Fitting a nanobody to a strand and its neighboring loops

An exposed protein strand poses a mixed chemical problem. Its backbone offers hydrogen bonds that need precise alignment, while its side chains can set oily, aromatic and charged groups side by side. A binder must accommodate them all while displacing water. Here the site belongs to tRNA 2-thiouridine synthesizing protein A from Corynebacterium renale, and the binder is a nanobody of 125 residues. All structures, and all gains, losses and ties described here, are estimated by computation and have not been measured.

Target sequence: MHHDGVDKQPVTPPKFHYEWLGGELSCGELLLKLKGVMEENLQPGQIIKMVTGDPGAFIDVPAWCGLTGHELMLRDGHDYYIRFLPHTKGA

Starting nanobody: QVQLQESGGGLVQAGGSLRLSCAASGRTSSIAAMGWFRQAPGKEREFVATIAWLSGSTYYTDSVKGRFTISRDNAKNTVYLQMNSLKPDDTAVYYCAAAEGYRPGTFAESKIDYWGQGTQVTVSS

In silico complex, binder last:
């Protein structure tokens, strides 16, 4: 009989400075638009909440953050919290 | 593409109430916030109220706080502006607006992606 306890505590999402919904965008188009949105709307160190239903984002966003040097702070379902760190080399 | 359709404008006496509606149609999955602007004759268009689509958080310009209430119906992709205690200074064309991105606490005109046609509100003294 499995224990009914909670396997994980819910993580409190970071406070964000801008929210952007990717809509029907996916893959490279989603990330290219995300880059532009961050550059137009955020100061270095600020956080965007990006909302996307693209199933590829689970893999693509972490990889893109590693490449660009932006920090993926949390993924919570369809919600991606990313700190804008321009001029930071990727790994 | 998103289309916005306003309704509910008209003529009302000072102290009266009016309810505006704005229905969004098309590719609405990208809408992060909706809201209202207004433009009186000879004046610049100004922000009135906004609601963040996912959280439901609301923000108002100071001159309408306590008198106007913005709300949403997610199932109908519709926002409402309940306007109470109307004053002649509230006379304007009211525009529905929608944006794909949202900064908490602000709804800047330069960031609006979609506009409605406007609906006239006239408050007689």
């Amino acid at each position: 009989m499995h224990h009914d306890g909670v396997d994980k505590q819910p993580v409190t999402p970071p406070k964000f400075h801008y929210e952007w919904l990717g809509g029907e965008l996916s893959c490279g188009e989603l990330l290219l638009k995300l880059k532009g949105v961050m550059e137009e709307n955020l100061q270095p160190g600020q956080i965007i909440k990006m909302v996307t239903g693209d199933p590829g984002a689970f893999i693509d966003v972490p990889a893109w953050c590693g490449l660009t040097g932006h920090e993926l702070m949390l993924r919570d379902g369809h919600d991606y919290y990313i700190r804008f760190l321009p001029h930071t080399k990727g790994a | 593409q998103v289309q916005l359709q306003e309704s509910g404008g008209g003529l009302v006496q000072a102290g009266g109430s009016l309810r505006l509606s704005c229905a969004a149609s098309g590719r609405t999955s990208s809408i992060a916030a909706m809201g209202w602007f207004r433009q009186a004759p000879g004046k610049e268009r100004e922000f009135v109220a906004t609601i963040a689509w996912l959280s439901g958080s609301t923000y108002y310009t100071d001159s309408v706080k306590g008198r106007f209430t913005i709300s949403r119906d997610n199932a109908k992709n519709t926002v409402y502006l309940q306007m109470n205690s109307l004053k002649p200074d509230d006379t304007a064309v009211y525009y529905c607006a929608a944006a794909e991105g949202y900064r908490p606490g602000t709804f800047a005109e330069s960031k609006i992606d979609y506009w409605g046609q406007g609906t006239q509100v006239t408050v007689s003294s």

Residues are numbered sequentially along each chain, without an antibody numbering scheme. The nanobody's three binding loops are CDR1, CDR2 and CDR3. Each mutant is made from, and compared with, the best design so far, called the incumbent.

What happens with tryptophan in place of Gly101, in the nanobody's CDR3? The mutant scores far below the starting design, which remains the incumbent. Glycine lies lightly against the target's strand at Tyr18, Glu19 and Trp20, whereas the mutant cannot be placed on the target with confidence. Its neighbors, Glu100 and Tyr102, both form backbone hydrogen bonds to that strand, so a bulky ring between them probably prevents the close approach they need.

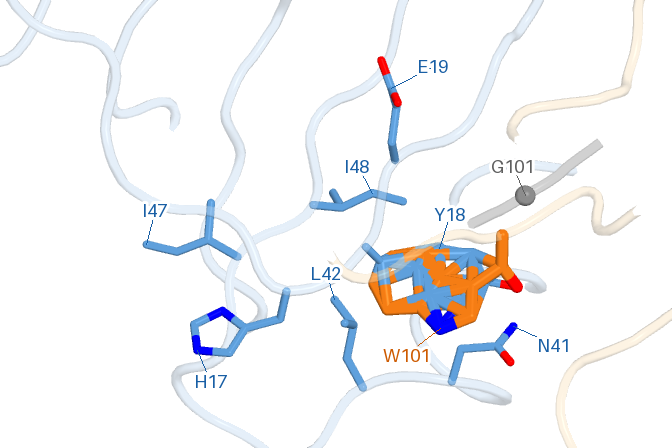
Tryptophan in place of Gly101 near the target's Tyr18, Glu19 and Asn41, with the old residue gray, the new side chain orange and target residues blue. Each close-up shows one of several predicted models, with close polar atoms joined by dashes; the discussion ignores those that don't recur across predictions.

How does the nanobody fare with histidine in place of Glu100, also in CDR3? This substitution is predicted to boost binding, and the mutant becomes the incumbent. Both residues make the same backbone hydrogen bond to the target's Leu21, so the contacts do not explain the gain. One possibility is that shedding a negative charge helps near a stretch of target that carries Glu19 and Glu24.

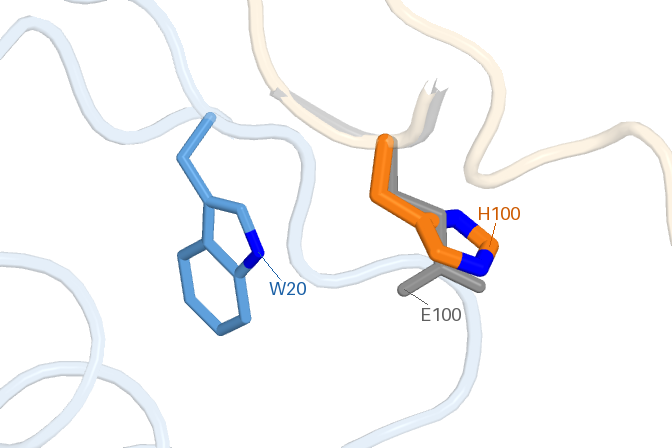
Histidine in place of Glu100, beside the target's Trp20.

What comes of combining glycine in place of Ser30, in CDR1, with arginine in place of Lys111, in CDR3? The mutant scores about level with the incumbent, and neither substitution is kept. Position 30 brushes the target's Leu21 and Gly23 as before. Arginine preserves lysine's hydrogen bond to the target's Asn41 and also rests against that residue, while the nanobody's Arg27 settles against the target's Glu24. The added contact brings no net benefit, though a paired change can conceal opposing effects.

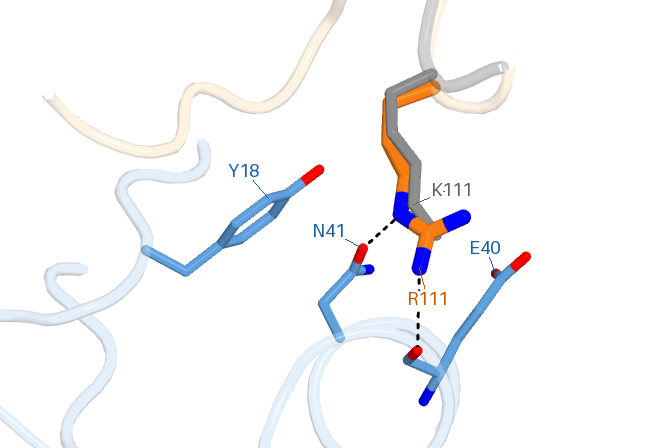
Arginine in place of Lys111, near the target's Tyr18, Glu40 and Asn41.

What does glycine in place of Ser30 do on its own? It scores above the incumbent and is carried forward alongside His100. The light contact with the target's Leu21 and Gly23 is unchanged, so any explanation is tentative: glycine takes less room and permits backbone angles that may help CDR1 fit. The comparison also suggests that Arg111 offset this benefit in the paired mutant.

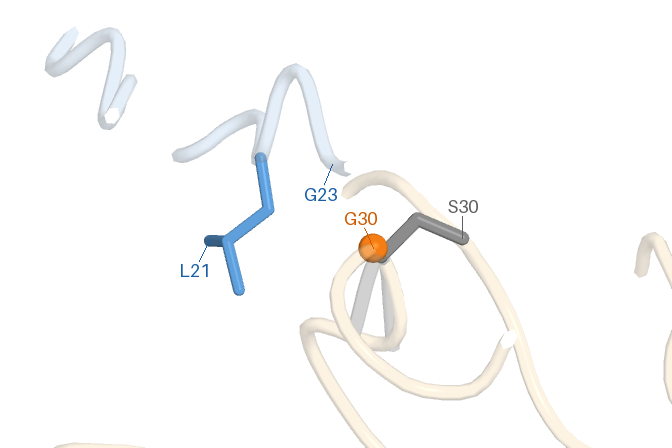
Glycine in place of Ser30, next to the target's Leu21 and Gly23.

What is the effect of leucine in place of Ile31, the next residue in CDR1? Predicted binding diminishes, and isoleucine stays. Either side chain only grazes the target's Leu21, leaving no clear cause at the interface. The two are equally large but branch at different carbons, which could alter how the loop sits against the rest of the nanobody.

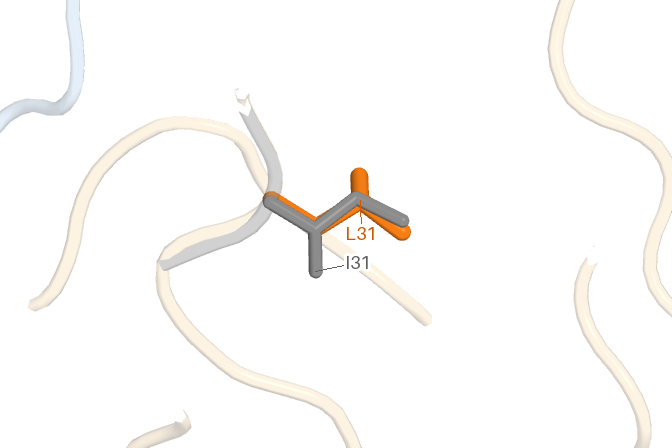
Leucine in place of Ile31, with no target residue close enough to be drawn.

How does aspartate in place of His100 compare? It scores below the incumbent, so histidine is retained. The backbone hydrogen bond to the target's Leu21 survives, as it has with every residue at this position. Both acidic residues now rank below histidine, supporting the inference that negative charge is unwelcome here, although histidine's ring shape may also matter.

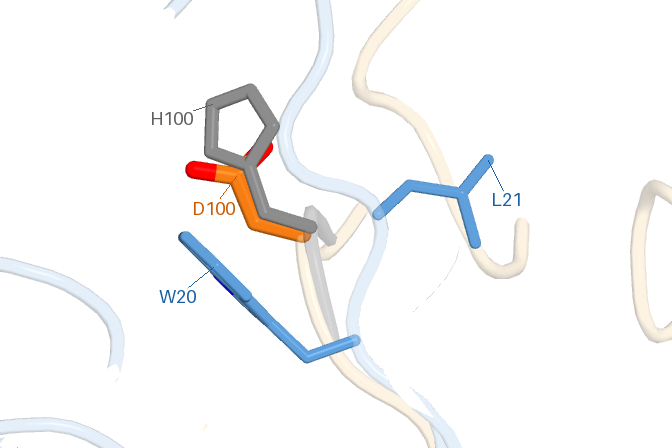
Aspartate in place of His100, near the target's Trp20 and Leu21.

What follows when leucine in place of Ile31 is joined by alanine in place of Glu109, in CDR3? The pair is predicted to diminish binding and is dropped. Position 31 still skims the target's Leu21, and neither residue at 109 makes lasting contact with the target. Leucine was already unfavorable alone, so the result shows only that removing this charge fails to rescue it.

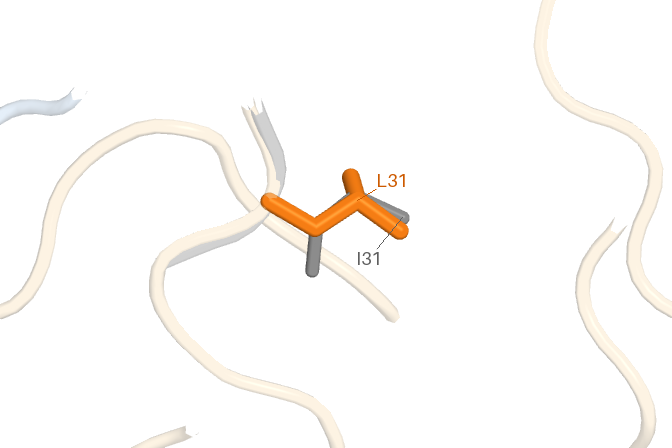
Leucine in place of Ile31 in the mutant that also carries Ala109, with no target residue within drawing range.

What about asparagine in place of Ser29, in CDR1, together with lysine in place of Tyr102, in CDR3? This mutant falls far below the incumbent and is discarded. In the incumbent, Ser29 hydrogen-bonds to the target's Glu24, and Tyr102 pairs its backbone with that of the target's Glu19. The mutant has no reliably modelled binding arrangement. Lysine might seem a natural partner for glutamate, but it lacks the broad ring that may steady this backbone pairing. Either substitution, or both, could be responsible.

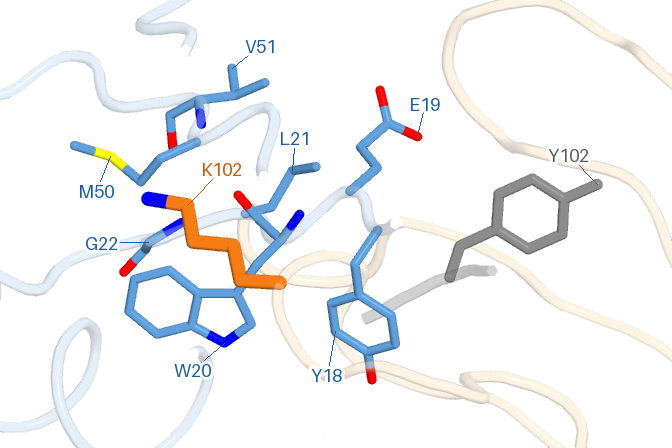
Lysine in place of Tyr102, laid onto the earlier design's pose near the target's Glu19, Leu21 and Val51.

Where does asparagine in place of Gly30 leave the design? It scores below the incumbent, and glycine stays. Asparagine presses against the target's Leu21, which glycine only brushes, but the backbone hydrogen bond between the nanobody's His100 and that same leucine disappears. Extra bulk in CDR1 may therefore shift the fit at the expense of CDR3.

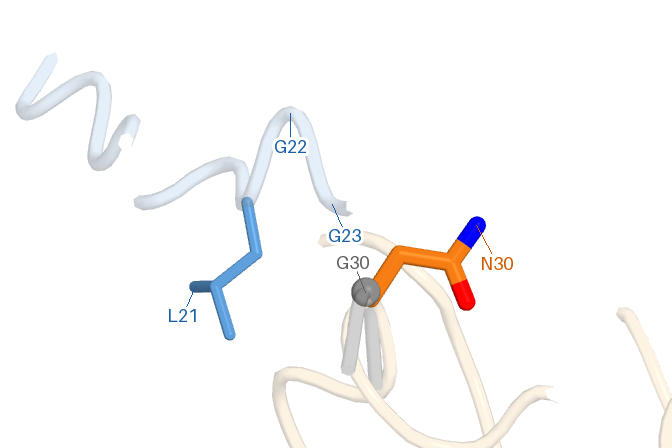
Asparagine in place of Gly30, beside the target's Leu21, Gly22 and Gly23.

How does CDR3 respond to tyrosine in place of Pro104? Predicted binding drops sharply, and the substitution is rejected. Proline nestles against the target's Phe16, while tyrosine finds no consistent partner. Proline offers a compact nonpolar surface and restricts the backbone, so replacing it probably costs both a contact and the loop shape that presents it.

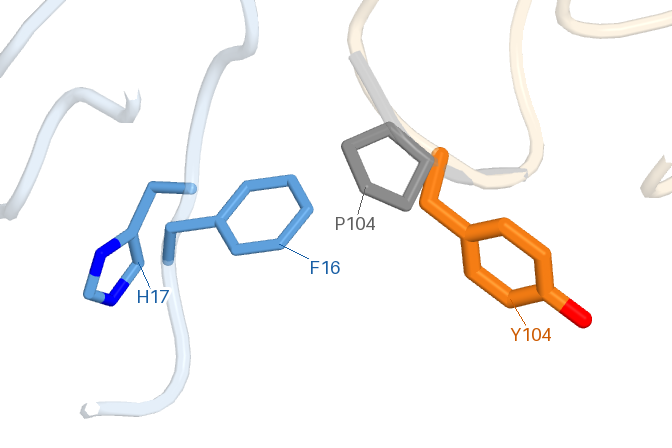
Tyrosine in place of Pro104, with the target's Phe16 and His17.

What happens one residue earlier, with glutamate in place of Arg103? The mutant scores below the incumbent and is set aside. Arginine lies against the target's Tyr18 and hydrogen-bonds to the backbone of its Asn41. Glutamate makes only glancing contact with the target's His17 and Tyr18. Being shorter and unable to donate a hydrogen bond from its charged side chain, it is poorly equipped for arginine's two roles, which likely explains the loss.

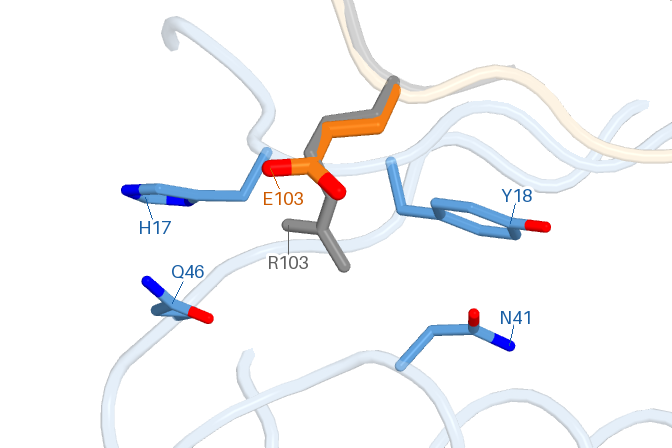
Glutamate in place of Arg103, among the target's His17, Tyr18, Asn41 and Gln46.

What does serine in place of Leu54 do in CDR2? It is predicted to diminish binding greatly, so leucine remains. Leucine covers the target's Leu21 and Val51, whereas serine merely grazes the target's Glu19. A small polar side chain cannot shield that oily patch from water, and the size of the drop suggests that the patch is a major anchor.

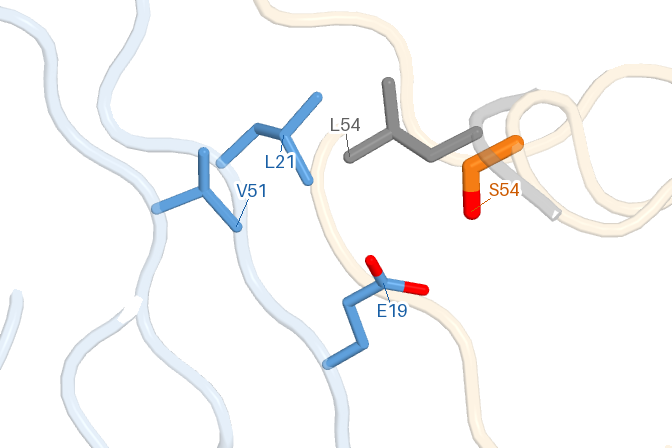
Serine in place of Leu54, facing the target's Glu19, Leu21 and Val51.

How does methionine in place of Gly30 perform? It scores below the incumbent and is not adopted. The long side chain lies against the target's Gly22 and Leu25, where glycine had only light contact with Leu21 and Gly23. Serine, asparagine and methionine all trail glycine despite their different chemistry, suggesting that small size or backbone freedom matters more here than added contact.

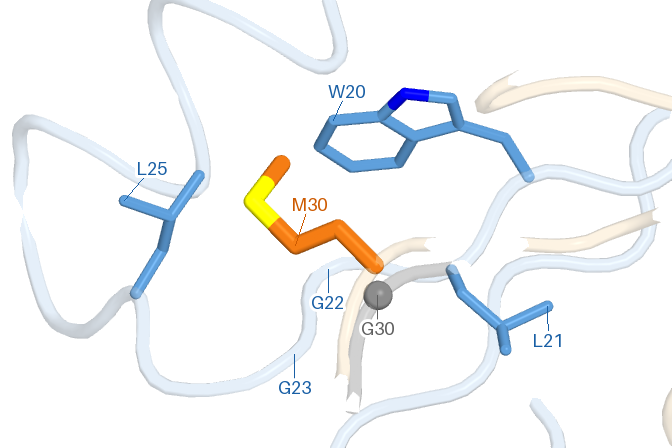
Methionine in place of Gly30, near the target's Leu21, Gly22, Gly23 and Leu25.

What results from leucine in place of Ile31 together with arginine in place of Met34, both in CDR1? The pair is predicted to boost binding, and this mutant becomes the incumbent. Position 31 still only grazes the target's Leu21, and position 34 has no persistent target contact before or after. The gains appear elsewhere: the nanobody's Ala32 now rests on Leu21, and its Tyr102 adds a hydrogen bond and close contact with the target's Glu19. An indirect adjustment of the loops is plausible. Since leucine alone was unfavorable, arginine appears to contribute, but whether it needs leucine is untested.

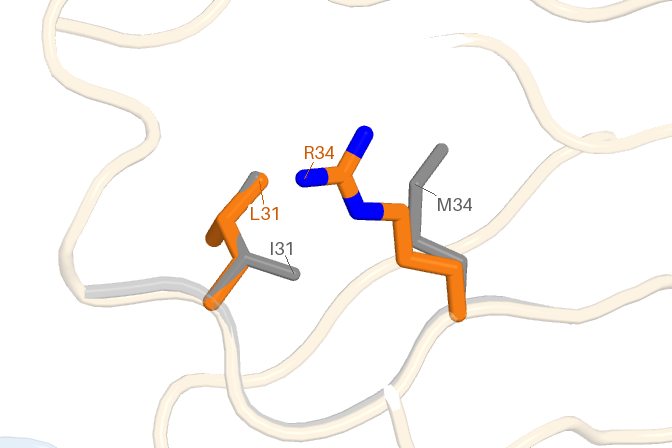
Leucine in place of Ile31 and arginine in place of Met34, with no target residue near enough to be drawn.

What is the outcome with aspartate in place of Leu54? The mutant scores far below the incumbent, which keeps its leucine. The nonpolar contacts with the target's Leu21 and Val51 are lost. Aspartate forms a salt bridge with the target's Lys49, but also sits near the negative charges of the target's Glu19 and Asp79. Since uncharged serine also fared very poorly, lost hydrophobic contact is the likely common cause, with repulsion a possible extra cost.

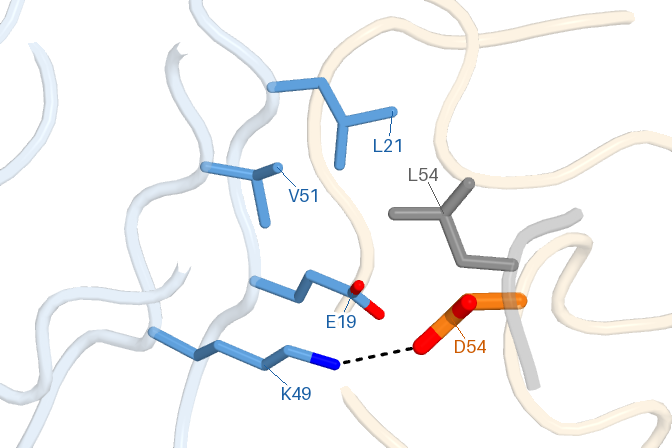
Aspartate in place of Leu54, near the target's Glu19, Leu21, Lys49 and Val51.

What changes with glycine in place of Lys111? Predicted binding is essentially unchanged, and the incumbent stands. Lysine's hydrogen bond to the target's Asn41 is lost, and glycine supplies no regular contact in return. That bond seems to contribute little, perhaps because water serves these polar groups about as well as they serve each other.

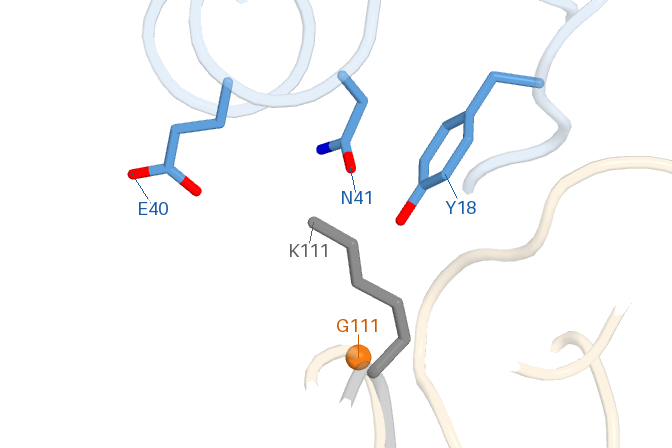
Glycine in place of Lys111, with the target's Tyr18, Glu40 and Asn41.

How does the nanobody fare with serine in place of Gly101 and asparagine in place of Tyr102? It scores far below the incumbent, and both substitutions are rejected. Gly101 had lain lightly along the target's Tyr18, Glu19 and Trp20, while Tyr102 held the target's Glu19 through close contact and hydrogen bonds, including the backbone pairing. The mutant yields no dependable model of the complex. Crowding at 101 and loss of the ring at 102 are both plausible causes, and this pair cannot separate them.

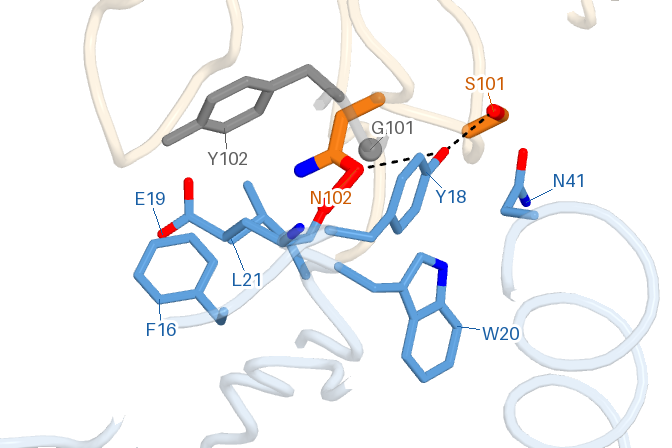
Serine in place of Gly101 and asparagine in place of Tyr102, near the target's Tyr18, Glu19, Trp20 and Leu21.

The best design overall carries glycine in place of Ser30, leucine in place of Ile31, arginine in place of Met34 and histidine in place of Glu100. It scores far above the starting nanobody, and its interface is predicted with confidence.

Final nanobody: QVQLQESGGGLVQAGGSLRLSCAASGRTSGLAARGWFRQAPGKEREFVATIAWLSGSTYYTDSVKGRFTISRDNAKNTVYLQMNSLKPDDTAVYYCAAAHGYRPGTFAESKIDYWGQGTQVTVSS

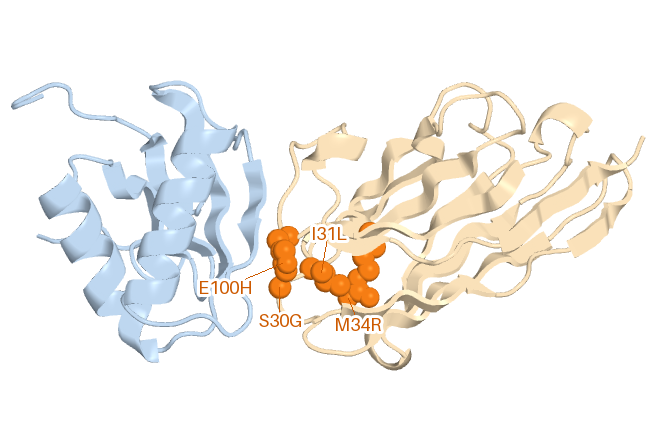
The whole final complex, with the target pale blue, the nanobody pale orange and the side chains that differ from the start shown as orange spheres.

For this target, the predictions favor a CDR3 that pairs its backbone with the target's Glu19 and Leu21, using histidine at 100, glycine at 101 and tyrosine at 102, although tyrosine was only replaced in paired substitutions. They favor a long hydrogen-bond donor, Arg103, against the target's Tyr18 and Asn41, and a compact Pro104 against its Phe16 and His17. In CDR2, the hydrophobic Leu54 should cover the target's Leu21 and Val51. In CDR1, glycine is preferred at 30, and Leu31 is favored only in company with Arg34. The salt bridge from the nanobody's Arg27 to the target's Glu24 is present in both the starting and final designs but was never tested, while position 111 appears tolerant.

The predictions argue against bulk at nanobody positions 30, 101 and 104, acidic side chains at 100 and 103, and small polar or acidic ones at 54. They give no reason to pursue an extra contact that disturbs the backbone pairing or uncovers the target's hydrophobic patch.